# Fitting a nanobody to a glutaredoxin domain

How does a binder cover greasy side chains while also satisfying the polar backbone that runs between them? That is the problem at this site on a glutaredoxin domain-containing protein from a Dehalococcoidia bacterium. Every structure and binding outcome here is a computed prediction, not a laboratory measurement.

Target: MPESVILYTVPHCGTCDRARAGLTDEGIDFEERNIMTRRDWFNEAAGYSISVPVILRGQKVQIGWGRSMGCLFQ

Starting nanobody: DVQLVESGGGLVQPGGSLRLSCAASGRIFGILASGWFRQAPGKAREFVVAISSSGSTDDAVSLEGRFTISRDNAKNTVYLQINSLRPEDTAVYYCASIILLSPSSSSYGDRELYWGQGTLVTVSS

Folding the sequences together gives this model.
Amino acid sequence: MPESVILYTVPHCGTCDRARAGLTDEGIDFEERNIMTRRDWFNEAAGYSISVPVILRGQKVQIGWGRSMGCLFQ
Amino acid sequence: DVQLVESGGGLVQPGGSLRLSCAASGRIFGILASGWFRQAPGKAREFVVAISSSGSTDDAVSLEGRFTISRDNAKNTVYLQINSLRPEDTAVYYCASIILLSPSSSSYGDRELYWGQGTLVTVSS
């Protein structure tokens, strides 16, 4: 089965924008979860990081994008 | 073994100030971000303020700037200055840090979130 990919984001975060574009350019299907819209998504992301983006690829957790840690939770 | 230990909690009067510390120890190749959260009795843990490795900070808007984070990289220690304390600030305060566990040059290196055990702040009514 294909591995699910989840991208946790906040609005107005340039690193999140680059992560979204990067996943799209790689042809990766992903579910985006804006942590400011749902408390359960905020709690999920907080289990992995204190910054976004956070990318879950199956069992792997990626914090940030490229050399950037991303944007702190607000 | 990486450990975060908070200190500085206690009983304070309304209107007072308090400074919390969070010291990181163990095999640490870098602290990439640190933040403070709090949990009042019967409530969910909430975000207070965070600081990046570059020194950029973000705080919860509802706290009206009364909470200031700072960092001493030489000591692997993060501080929370709490001013104009109110009874509703009573909570257990937790620090959290994203720790680099290896000297990897990759942005996907060993980055892991750690939490302290918490320190209680009580603001007397």

Numbering runs sequentially along each chain, without an antibody scheme. Each mutant is compared with the parent, the best design so far.

## 1. Positions 34 and 113

What is the predicted outcome of S to F at position 34 with L to Y at position 113?

Result: A reduction. In the parent, CDR1's S34 grazes target I50, and CDR3's L113 rests on target Y48 and S49. The mutant has no reliable pose, and either larger side chain could be responsible.

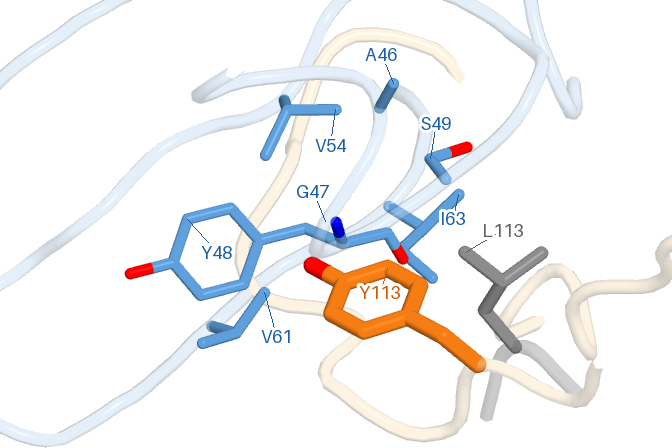
L to Y at 113, overlaid near target Y48 and S49, with the old side chain gray, the new orange and the target blue. Throughout, dashed lines are the polar contacts of just the one model drawn; the text follows the consensus of the predictions, so the two can differ.

## 2. Position 35

Can we order G to Y at position 35 without losing binding?

Result: No, predicted binding drops. G35 in CDR1 just brushes target I50. The mutant's placement is uncertain, perhaps because a ring cannot fit where glycine sits.

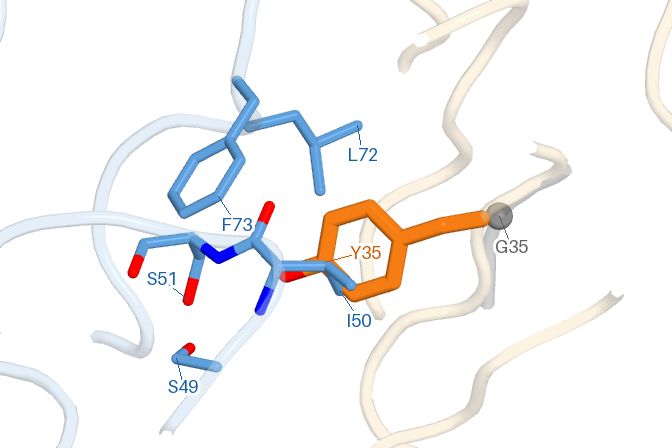
G to Y at 35, overlaid near target I50.

## 3. Positions 111 and 113

Would R to N at position 111 with L to N at position 113 strengthen the grip?

Result: No, the modelled grip weakens. CDR3's R111 hydrogen-bonds to the backbone of target I63, while L113 supplies nonpolar contact. Short amides may serve neither role, and no dependable pose emerges.

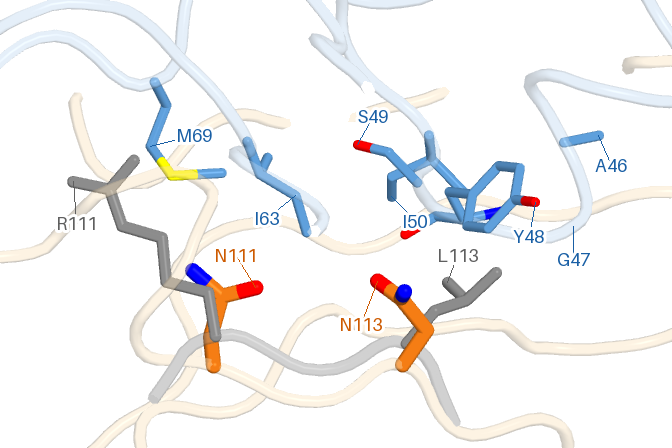
R to N at 111 and L to N at 113, overlaid near target Y48, S49 and I63.

## 4. Positions 51 and 108

Is I to L at position 51 with Y to Q at position 108 likely to hurt the interaction?

Result: No, it is predicted to help greatly, and this mutant becomes the parent. CDR2's residue 51 skims target L72 before and after. In CDR3, Q108 keeps tyrosine's contact with target Q62 but loses its hydrogen bond. Binder D58 also loosens from target L72, and binder I98 from target S49. These contacts do not explain the gain, and neither change can be credited alone.

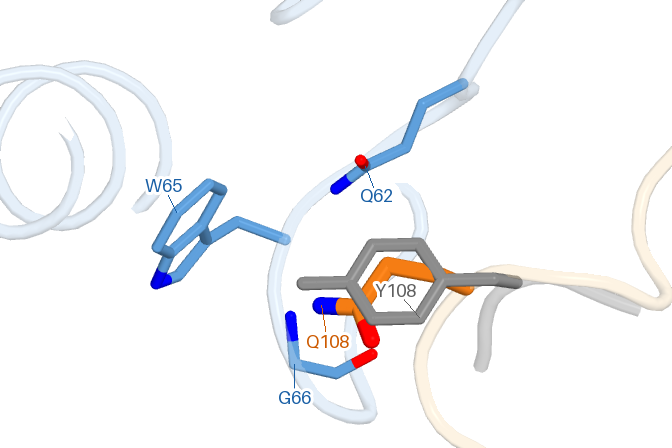
Y to Q at 108, beside target Q62, W65 and G66.

## 5. Positions 57 and 111

What do we expect from T to P at position 57 with R to K at position 111?

Result: No meaningful shift in predicted binding, so the parent stays. CDR2's residue 57 has no lasting target contact either way. R111 now bonds to the target backbone at I63 and G66 and leans on M69. Lysine keeps the G66 bond and lies against I63, S68 and M69, suggesting that another long cation can serve. Elsewhere, binder I98 gains target M69, while binder F47 loses target F42.

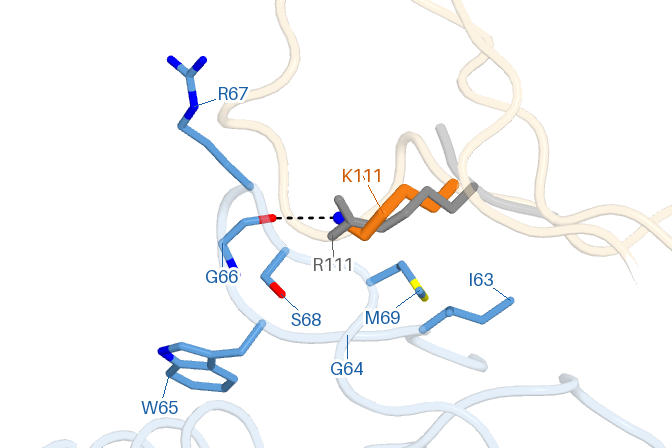
R to K at 111, beside target I63, G66, S68 and M69.

## 6. Positions 35 and 113

Is it safe to order G to S at position 35 with L to T at position 113?

Result: No, predicted binding falls sharply, with no settled pose. Both parent residues adjoin target I50, and L113 also covers Y48 and S49. Serine may crowd the site, or threonine may cover too little of it.

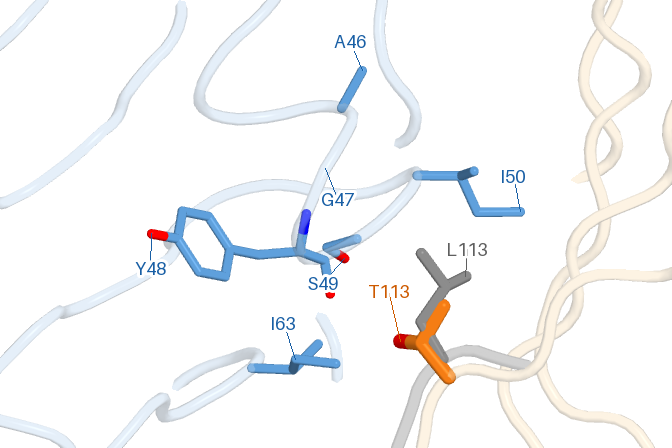
L to T at 113, overlaid near target Y48, S49 and I50.

## 7. Position 111

Would R to T at position 111 tighten the hold?

Result: No, the computed hold is far weaker, and the pose is uncertain. Threonine is probably too short to reach the target backbone at I63 and G66, where arginine bonds.

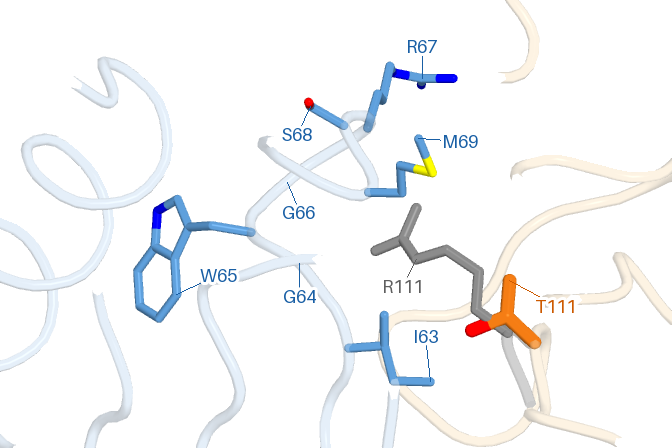
R to T at 111, overlaid near target I63, G66 and M69.

## 8. Position 111

Might R to E at position 111 harm the interaction?

Result: Yes, the predicted harm is large, and no trustworthy pose remains. Glutamate has more reach than threonine, but cannot donate hydrogen bonds as arginine does. The target's backbone carbonyls may well repel its charge.

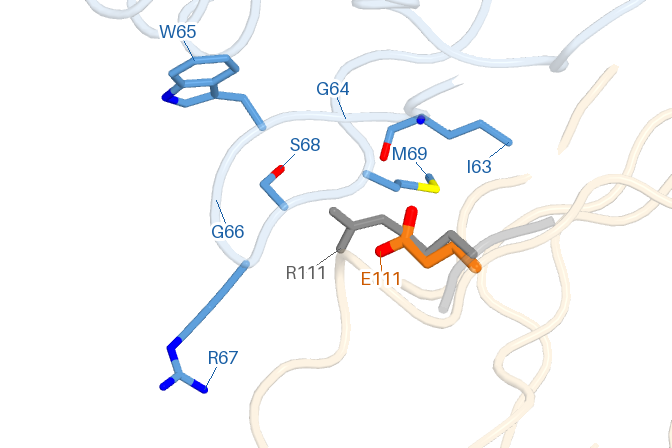
R to E at 111, overlaid near target I63, G66 and M69.

## 9. Positions 108 and 113

What follows from Q to D at position 108 with L to Y at position 113?

Result: A large predicted reduction. The parent's contacts with target Q62 and Y48 to I50 give way to an unresolved pose. Both mutants carrying Y113 do worse, but each has a second change, so tyrosine is only a suspect.

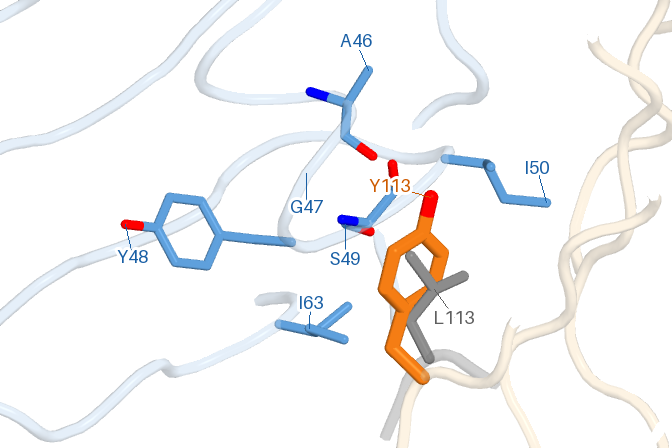
L to Y at 113, overlaid near target Y48, S49 and I50.

## 10. Positions 111 and 112

Can we order R to W at position 111 with E to L at position 112 and keep binding?

Result: No, binding is expected to drop steeply, and the mutant cannot be placed reliably. CDR3's E112 only grazes target I63, so losing arginine's backbone bonds is the likelier cause, though the pair cannot be separated.

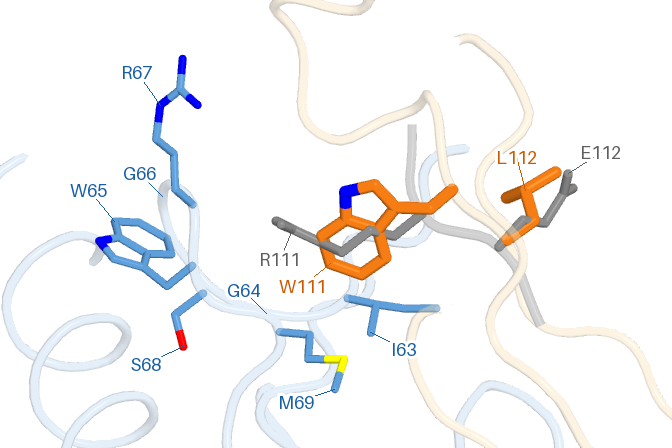
R to W at 111 and E to L at 112, near target I63 and G66.

## 11. Positions 32 and 113

Would L to V at position 32 with L to G at position 113 firm up the grip?

Result: No, the predicted grip is much weaker, with no convincing pose. CDR1's L32 sits against target M69, and L113 against Y48 to I50. Both changes remove nonpolar surface that probably holds the binder in place.

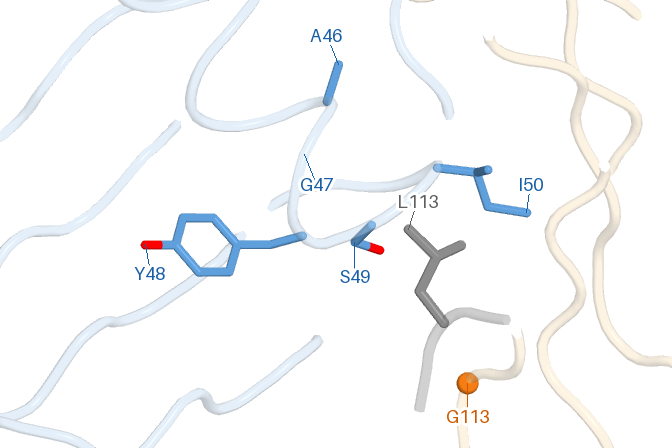
L to G at 113, near target Y48, S49 and I50.

## 12. Position 32

Is L to V at position 32 likely to hurt on its own?

Result: Yes, predicted binding suffers badly, and the pose is again doubtful. This change suffices for a large loss without G113. Valine is shorter and branches nearer the backbone, so it may miss target M69.

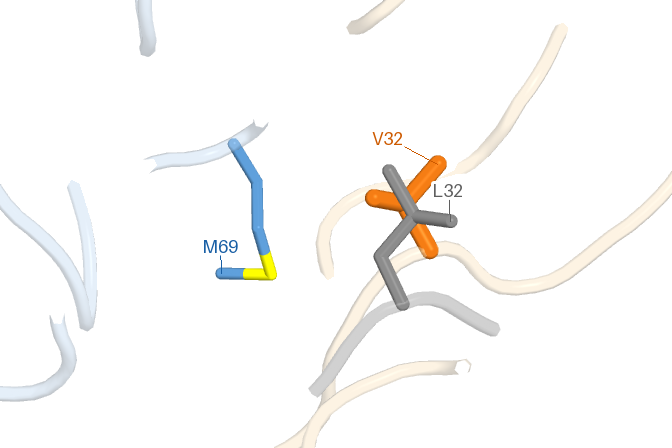
L to V at 32, near target M69.

## 13. Position 58

What is the expected outcome of D to S at position 58?

Result: A predicted improvement, and this mutant becomes the parent. CDR2's D58 only brushes target L72 and Q74. Serine settles against L72 and hydrogen-bonds to the backbone of F73, while binder R111 adds packing on target I63. A small neutral hydroxyl probably suits this greasy edge better than a carboxylate.

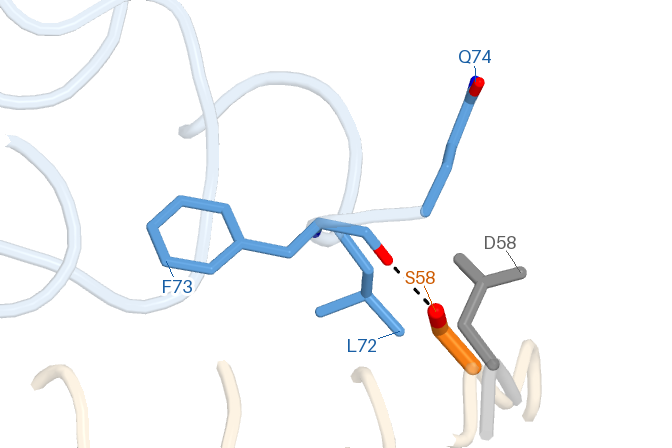
D to S at 58, beside target L72, F73 and Q74.

## 14. Position 108

Can we order Q to N at position 108 without sacrificing binding?

Result: Yes, predicted binding holds steady, and the parent stays. In this parent, Q108 both touches and hydrogen-bonds to target Q62. Asparagine keeps the touch but bonds to the backbone of target G66 instead, apparently an even trade.

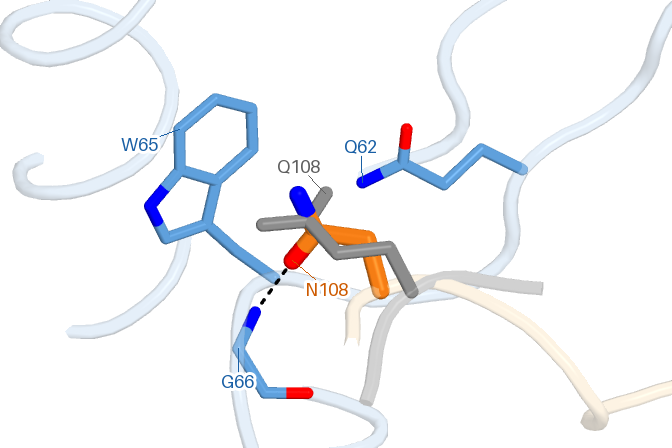
Q to N at 108, beside target Q62, W65 and G66.

## 15. Position 113

Would L to F at position 113 strengthen the grip?

Result: Yes, the modelled grip strengthens, and this mutant becomes the parent. Here leucine contacts target Y48 and S49, whereas phenylalanine also reaches I50. The broad ring plausibly covers the patch better. Size alone is thus unlikely to explain the tyrosine mutants, where the hydroxyl or the accompanying changes may be at fault.

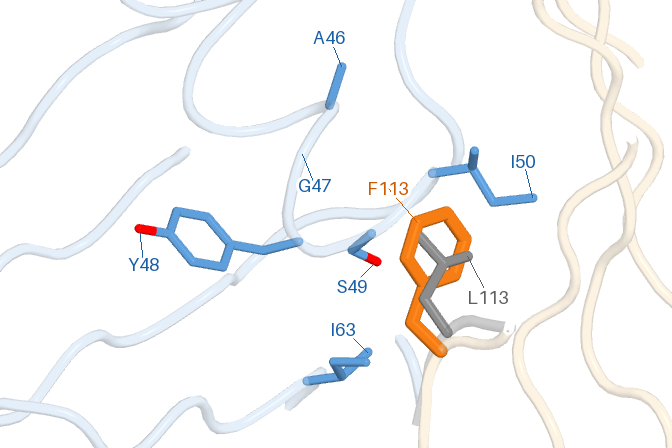
L to F at 113, beside target Y48, S49 and I50.

## 16. Positions 98 and 108

Is I to V at position 98 with Q to G at position 108 likely to damage the interaction?

Result: Yes, predicted binding declines, so the parent stays. In CDR3, V98 keeps target I63 but exchanges I50 for M69. Q108 now contacts target Q62 and W65 and bonds to Q62 and the G66 backbone, whereas glycine scarcely meets the surface. Binder R111 gains a backbone bond to target R67 and contact with S68, apparently too little to offset one or both changes.

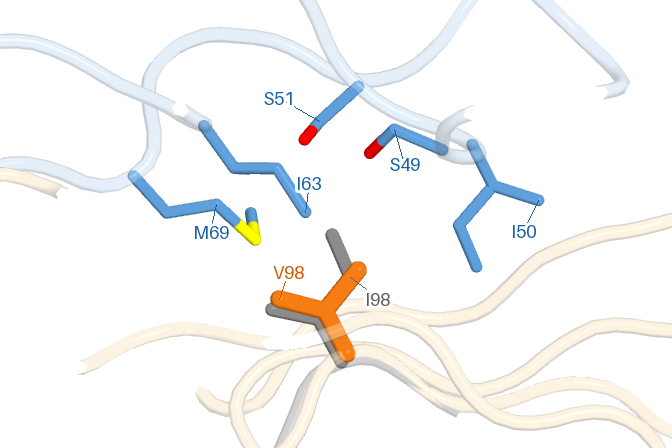
I to V at 98, beside target I50, I63 and M69.

## What does this target want?

The best design is mutant 15, carrying L51, S58, Q108 and F113. It is predicted to bind far better than the start, with a confidently modelled interface.

Final nanobody: DVQLVESGGGLVQPGGSLRLSCAASGRIFGILASGWFRQAPGKAREFVVALSSSGSTSDAVSLEGRFTISRDNAKNTVYLQINSLRPEDTAVYYCASIILLSPSSSSQGDREFYWGQGTLVTVSS

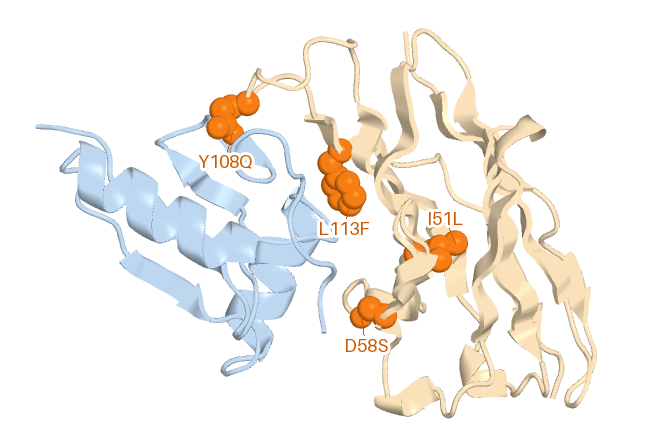
The final complex, target pale blue and binder pale orange, with changed side chains as orange spheres.

The predictions favor nonpolar cover for the target's greasy residues: binder L32 on M69, F113 across Y48 to I50 and, less certainly, I98 on I50 and I63. Binder A33, F37, F47, A50 and S52 complete the contact with target F42, A46, I50, M69 and L72, but remain untested.

For the polar groups, they favor a long cation at binder position 111 facing the target's I63 to G66 backbone, a small hydroxyl at 58 facing the F73 backbone, and a neutral amide at 108 beside Q62.

They disfavor valine at 32, tyrosine at 35, threonine or glutamate at 111, and aspartate at 58. Small or polar residues at 113 also look risky, though they appear only alongside other changes.